Mutations in an antibody Fv designed against ribonuclease K6

The target was ribonuclease K6 from Saimiri sciureus: IPKHLTKARWFEIQHIRPSPLQCNRAMNGINNYTQHCKPQNTFLHDSFQNVAAVCDLLSITCKNGYHNCHQSLKPVNMTDCRLTSGSYPQCRYSTAAQYKLFIIACEPPQKSDPPYNLVPVHLDSIL

The starting heavy chain (HC) and light chain (LC), each numbered sequentially, were: VH: QVQLVQSGAEVKKPGASVKVSCKAFGYTFTKHEMHWVRQAPGQGLEWVGWINGNNGETNYAQKFQGRVTMTRDTSISTAYMELSRLRSDDTAVYYCARSSRGPYMIDIWGQGTMVTVSS VL: DIQMTQSPSSVSASVGDRVTIACRASESIDRFLNWYQQRPGKAPQLLIYAADYLHSGVPSRFSGSGSGTDFTLTINSLQPEDFATYYCQQFGGTTRTFGGGTKLEIK

Folding the sequences together gives this model.
């Protein structure tokens, strides 16, 4: 997690983009923090508030065995970005639109996070 | 108002089993986990495990694996804890307690059920 | 299961005193620790969740701090109703574990 970011803020930077996008441009916002080309990333086309509301749904088991995951009720538009060539800073990605359910891990907010009961911190899976 | 009401006190012999009930009021039972915590006389709190109110998934403390079974009946908003092969050091008050903010915050406790195991 | 070590096991103090209670986890639990108060003959009550969030209705003289393995509950200007037993409880792993408790007694 990049310096000075909360888990929830880093989740938002990586996974929240309200409008459809082109991956080569959008992935710069992530890769600039980490200074390498992330191999794969999914952007959810919804607001942080709507995605965070999924944390209020029933908890389910995550891939790692923890019980803090929550599945969306409805599919959302999303973009799958996959690295095809290049090295940082010239990372090149394929762009694929999808319409799927998602599973997120949620935790109590950190002090600088929005004052929700729980906030998203990890994108566990796409269904 | 949110409330947990437990079954009455039990006296058991060593080797028997006990089943304690916990009925939930004032909230949607299937949206929360129910924890069980015990306290021997004059001793501290000891977590026994939890059950997911909706799907019945359980997680037990290592000490109780193989002796405890947690169940629930969603139609009557009731959780159960059964402890088998009782011994004298199982004498304790057994609490049910709801978690909120997902599985993290145990916020509402039942009144406790005294279970006495004596020869 | 993650082990929780709580100290001291008991403390005597006077009304108006400042008291600090420590809790240590056997491995890092980030900030995923709760504090409970239990008065004699009563069920426990939540005081603080996630290390430093004061639960609704809890007086501001209570505060929590810490992360990783070391955590502290502080009670400023003790009141008569604060004489009770205090427990920490971790939720950083897949199970839950309480500390052994700290009994706060009137001097």
């Amino acid at each position: 997690i990049p310096k000075h970011l909360t888990k929830a803020r880093w989740f938002e930077i990586q996974h929240i983009r309200p409008s459809p996008l082109q991956c080569n441009r959008a992935m710069n916002g992530i890769n600039n923090y980490t200074q390498h080309c992330k191999p794969q990333n999914t952007f959810l086309h919804d607001s942080f508030q709507n995605v965070a509301a999924v944390c209020d749904l029933l908890s389910i088991t995550c891939k790692n065995g923890y019980h803090n995951c929550h599945q969306s009720l409805k599919p959302v538009n999303m973009t799958d970005c996959r690295l095809t060539s290049g090295s940082y800073p010239q990372c090149r990605y394929s762009t694929a639109a999808q319409y799927k359910l998602f599973i997120i891990a949620c935790e109590p907010p950190q002090k600088s996070d929005p004052p929700y009961n729980l906030v998203p911190v990890h994108l566990d899976s796409i269904l | 108002q949110v409330q947990l009401v437990q079954s009455g006190a039990e006296v058991k012999k060593p080797g028997a089993s006990v089943k304690v009930s916990c009925k939930a009021f004032g909230y949607t039972f299937t949206k929360h986990e129910m924890h069980w915590v015990r306290q021997a006389p004059g001793q501290g709190l000891e977590w026994v495990g939890w059950i997911n109110g909706n799907n019945g998934e359980t997680n037990y403390a290592q000490k109780f694996q193989g002796r405890v079974t947690m169940t629930r009946d969603t139609s009557i908003s009731t959780a159960y804890m059964e402890l088998s092969r009782l011994r004298s050091d199982d004498t304790a008050v057994y609490y049910c307690a709801r978690s909120s903010r997902g599985p993290y915050m145990i916020d509402i406790w039942g009144q406790g059920t005294m279970v006495t195991v004596s020869s | 299961d993650i082990q929780m070590t709580q100290s001291p096991s008991s403390v005597s103090a006077s009304v108006g005193d400042r008291v600090t209670i420590a809790c240590r986890a056997s491995e890092s639990i980030d900030r995923f620790l709760n504090w409970y108060q239990q008065r004699p003959g009563k069920a426990p009550q939540l005081l603080i969740y996630a290390a430093d969030y004061l639960h609704s209705g809890v007086p501001s003289r209570f505060s929590g701090s810490g992360s990783g393995t070391d955590f502290t509950l502080t009670i400023n200007s003790l009141q008569p109703e604060d004489f009770a037993t205090y427990y920490c409880q971790q939720f950083g792993g897949t199970t839950r574990t309480f500390g052994g408790g700290t009994k706060l007694e009137i001097k």

Every structure and effect described here was predicted by computer rather than measured.

Trial 1. The mutation was R to P at HC position 101, where arginine lay against target N117 and L118 and hydrogen-bonded to the N117 backbone. With proline, the binder was expected to bind less tightly, so the starting sequence remained the working design. No reliable pose emerged; the arginine may have helped anchor this initial arrangement.

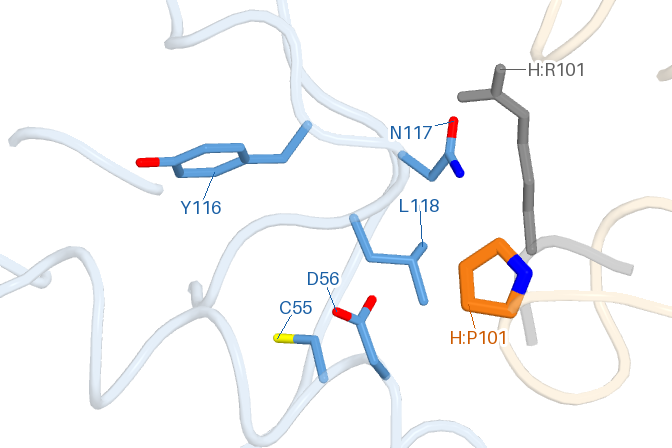
R to P at HC position 101, with the old side chain gray, the new one orange, and target residues, including N117 and L118, blue. Only one of the repeated predictions is pictured each time, with dashes for its possible hydrogen bonds; the description keeps to bonds found in a majority of the models.

Trial 2. R to M at HC position 101 accompanied R to I at LC position 31 and T to E at LC position 94. The old residues touched, respectively, target N117 and L118, P108 through Q110, and Y66. Predicted affinity fell below that of the working design. The pose was uncertain, and no single mutation could be blamed.

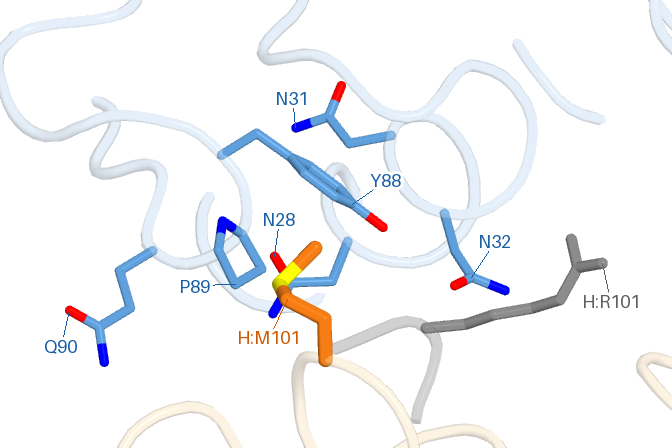
R to M at HC position 101 near target N31, N32 and Y88, with the earlier binder superimposed on the new pose.

Trial 3. The LC received D to R at position 30, A to W at position 50 and Y to R at position 53. The aspartate had paired with target K7 but lay near acidic E107, the alanine touched target P108, and the tyrosine contacted target K111 and the P109 and Q110 backbone. The prediction was strongly favorable, and this became the working design. In a shifted pose, LC R30 touched target Y66 and formed a salt bridge with E107, although positive K7 was nearby. LC W50 covered target E107 and P108, and LC R53 hydrogen-bonded to the target P109 backbone. Charge pairing and broader packing plausibly helped, but their contributions could not be separated.

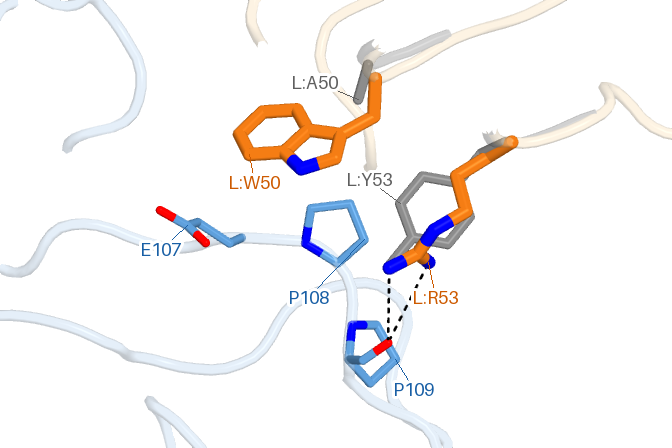
Y to R at LC position 53 and A to W at LC position 50 near target E107, P108 and P109, with the earlier binder superimposed on the new pose.

Trial 4. R to L at LC position 53 replaced a hydrogen-bond donor to the target P109 backbone. Against the working design, the computed effect was a reduction in binding. Leucine rested on target P108, and LC R30 lost its salt bridge to target E107. A nonpolar side chain apparently could not make up for the polar contacts.

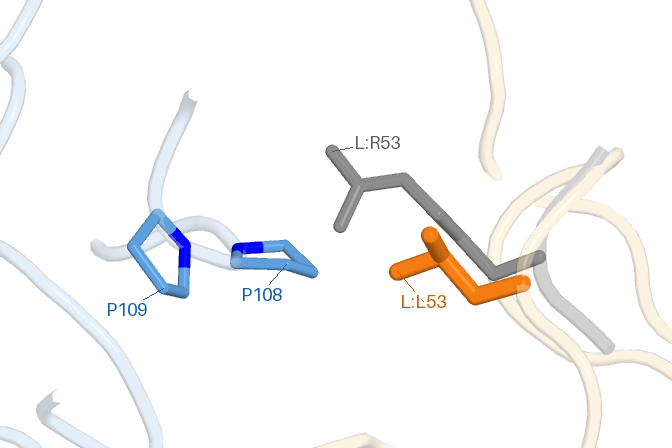
R to L at LC position 53, beside target P108 and P109.

Trial 5. Y to S at HC position 104 was paired with F to I at LC position 32. The tyrosine had contacted target S59, N68, H70, C106 and L118, and the phenylalanine target Y66. Here the pair slightly lowered predicted binding. Serine hydrogen-bonded to target S59, and isoleucine met target N68. New contacts from HC residues 101 to 103 with target L57 and L118 may have cushioned the loss of both rings.

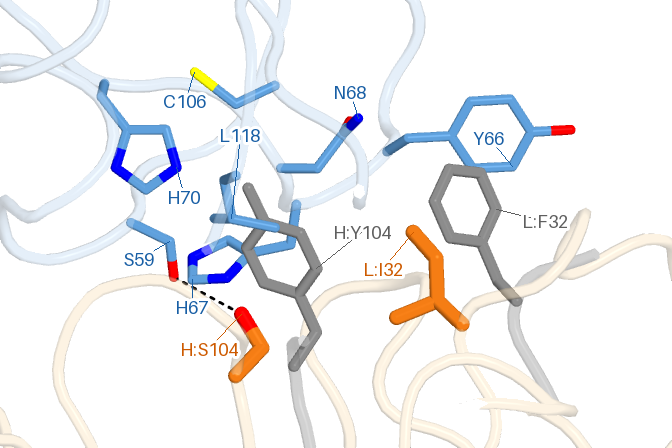
Y to S at HC position 104 and F to I at LC position 32, with target S59, Y66, N68 and H70.

Trial 6. G to K at LC position 93 added a side chain where glycine had only grazed target G65 and H67. With lysine, the binder was expected to bind more tightly, and the mutation was kept. Lysine lay along target G65 and Y66 and hydrogen-bonded to the N64 backbone, while LC G92 gained a main-chain hydrogen bond with target H67. Fuller engagement of this loop probably explained the gain.

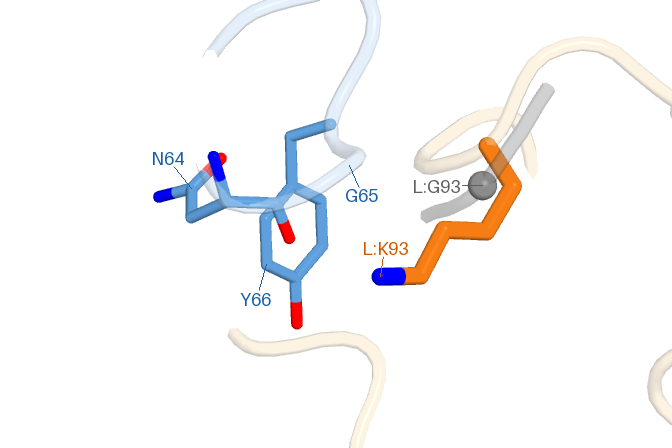
G to K at LC position 93, beside target N64, G65 and Y66.

Trial 7. The HC received R to N at position 101 and P to Y at position 103. The arginine by then formed a salt bridge with target D56; the proline had no consistent partner. Modelled affinity roughly matched that of the working design, which was retained. Asparagine touched target L118, and tyrosine engaged target S59, H67 and N68. Lost contacts from HC W50 and LC G92 to target H67 may have offset these additions.

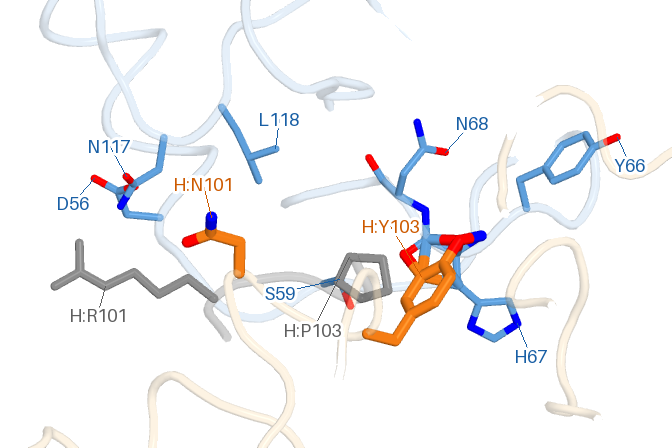
P to Y at HC position 103 and R to N at HC position 101, with target D56, S59, H67, N68 and L118.

Trial 8. E to W at HC position 33 came with Y to M at LC framework position 49. The glutamate had hydrogen-bonded to target S59, and the tyrosine brushed target P108. The predicted effect on binding was strongly unfavorable. No dependable pose was available to explain it, though crowding by tryptophan or altered framework support was conceivable.

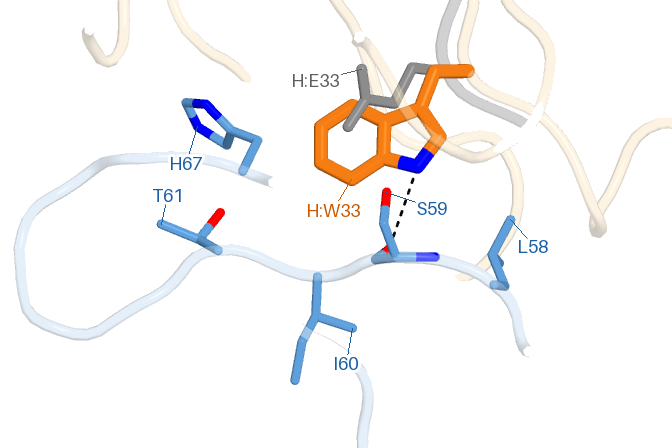
E to W at HC position 33 near target L58, S59 and H67, with the earlier binder superimposed on the new pose.

Trial 9. The LC received R to E at position 30, W to A at position 50 and T to S at position 94. The arginine had touched target Y66, the tryptophan E107 and P108, and the threonine, faintly, T61 and H67. Against the working design, the computed effect was a large reduction in binding. Glutamate paired with target K7 but approached E107, alanine reached only target P108, and serine made a main-chain hydrogen bond with target G65. Repulsion, reduced packing and the loss of LC K93 contacts with target N64 and G65 could all have contributed.

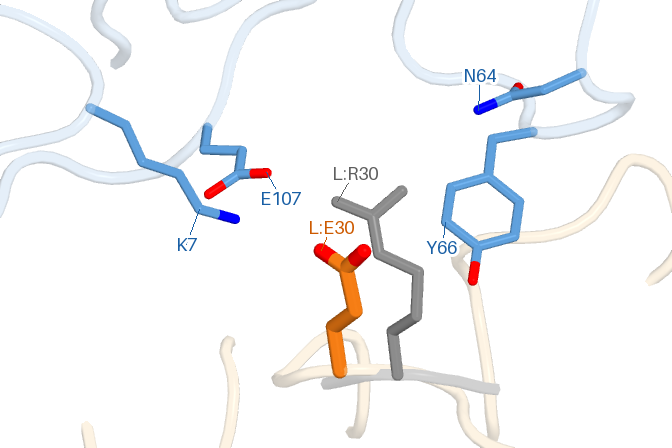
R to E at LC position 30, with target K7, Y66 and E107.

Trial 10. The LC mutations were R to D at position 30, W to A at position 50 and R to H at position 53. The old residues contacted, respectively, target Y66, E107 and P108, and the P109 backbone. Here the combination lowered predicted binding. Histidine preserved the backbone hydrogen bond, whereas aspartate sat near target E107 while pairing with K7, and alanine touched only P108. This again suggested a cost to combining an acid at LC position 30 with a small residue at LC position 50.

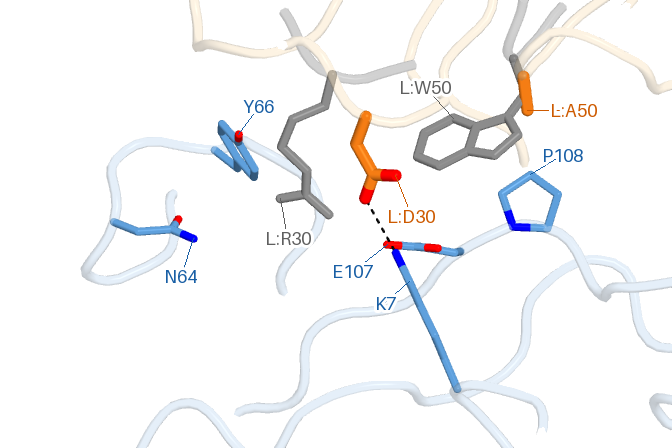
R to D at LC position 30 and W to A at LC position 50, with target K7, Y66, E107 and P108.

Trial 11. R to F at LC position 96 changed a residue with no persistent target contact. With phenylalanine, the binder was expected to bind slightly more tightly, and the mutation was carried forward. The ring also lacked a stable target partner, so contacts did not explain the result.

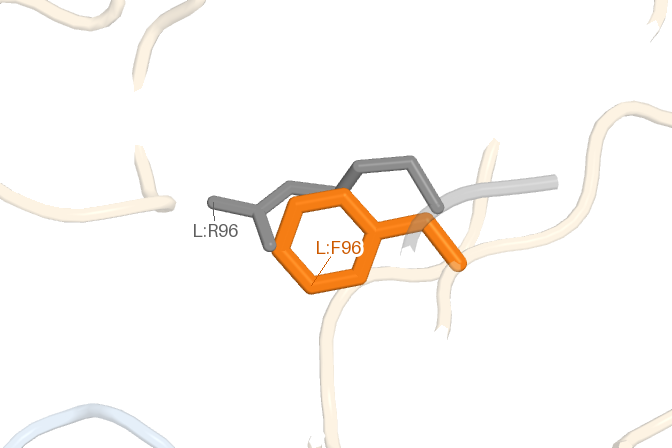
R to F at LC position 96, with no target residue close enough to show.

Trial 12. The HC received R to P at position 101 and M to A at position 105. The arginine now only skimmed target L118, and the methionine made no regular target contact. Predicted affinity increased, and both mutations entered the working design. Proline lightly touched target C55 through L57, S59, H70 and L118, while alanine found no steady partner. HC Y104 gained contact with target P108, and LC F96 with target H67. Unlike in trial 1, the arginine had little to lose, which may have made proline acceptable, although the alanine could also have been responsible.

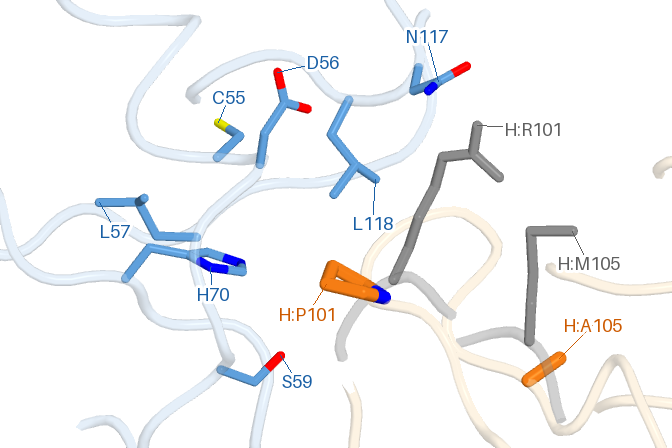
R to P at HC position 101 and M to A at HC position 105, with target D56, L57, H70 and L118.

Trial 13. T to P at LC position 95 replaced a residue without lasting target contacts. The binding prediction was favorable, and proline was kept. It made no steady contact either, leaving the gain unexplained by the interface; it may have stiffened the loop bearing LC K93 and F96.

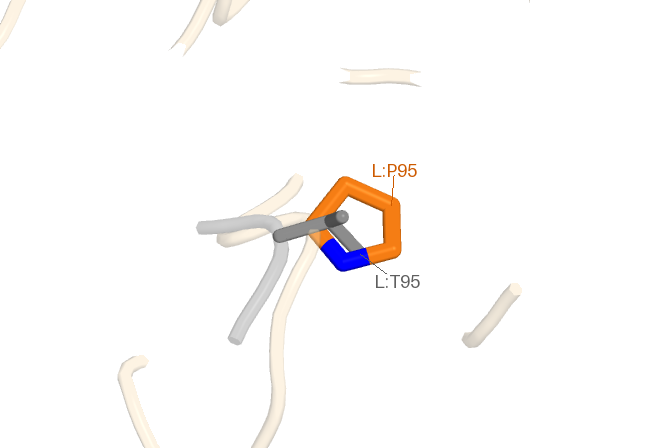
T to P at LC position 95, with no target residue close enough to show.

Trial 14. W to S at HC position 50 and Y to L at HC position 104 accompanied K to F at LC position 93. The tryptophan had rested on target H67, the tyrosine hydrogen-bonded to target N68, H70 and C106, and the lysine lay against target G65 and Y66. Against the working design, the modelled effect was a reduction in binding. Phenylalanine preserved the lysine's packing, but serine lost target H67, and leucine touched target P108 and L118 without hydrogen bonds. The HC mutations seemed the likelier causes, though neither was isolated.

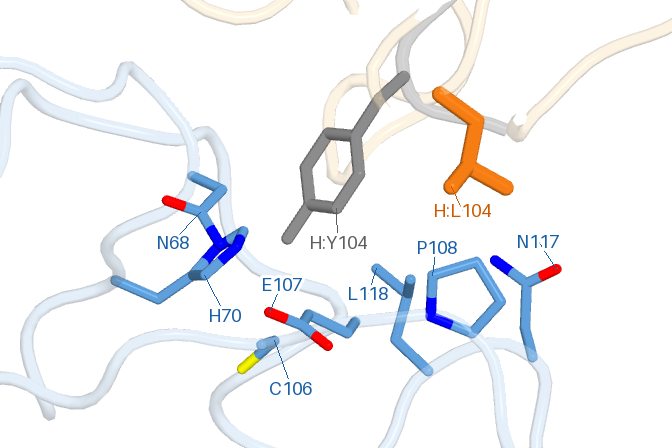
Y to L at HC position 104, with target N68, H70, C106, P108 and L118.

The best design came from trial 13 and was predicted to bind far more tightly than the start: VH: QVQLVQSGAEVKKPGASVKVSCKAFGYTFTKHEMHWVRQAPGQGLEWVGWINGNNGETNYAQKFQGRVTMTRDTSISTAYMELSRLRSDDTAVYYCARSSPGPYAIDIWGQGTMVTVSS VL: DIQMTQSPSSVSASVGDRVTIACRASESIRRFLNWYQQRPGKAPQLLIYWADRLHSGVPSRFSGSGSGTDFTLTINSLQPEDFATYYCQQFGKTPFTFGGGTKLEIK

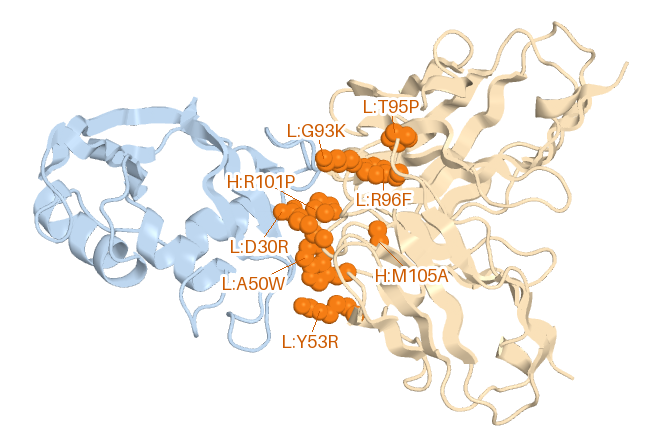
The final complex, with the target pale blue, the binder pale orange and side chains differing from the start as orange spheres.

Overall, the predictions favored aromatic packing and backbone hydrogen bonds along target G65 to H70 and C106 to P109. HC Y104 bridged both stretches with its ring and hydroxyl. HC W50 and LC F96 set rings against target H67, which also hydrogen-bonded to HC E33 and the LC G92 backbone. Around target Y66 lay aromatic LC F32 and the long, basic LC R30 and K93. Target E107 to P109 was best matched by a broad ring at LC position 50 and a hydrogen-bond donor at LC position 53. Proline was favored at LC position 95, but at HC position 101 only in the later design, alongside HC A105.

The predictions argued against leucine at LC position 53. On the less certain evidence of combined mutations, they also disfavored an acid at LC position 30 with alanine at LC position 50, tryptophan at HC position 33 with methionine at LC position 49, and removal of the interface's aromatic rings.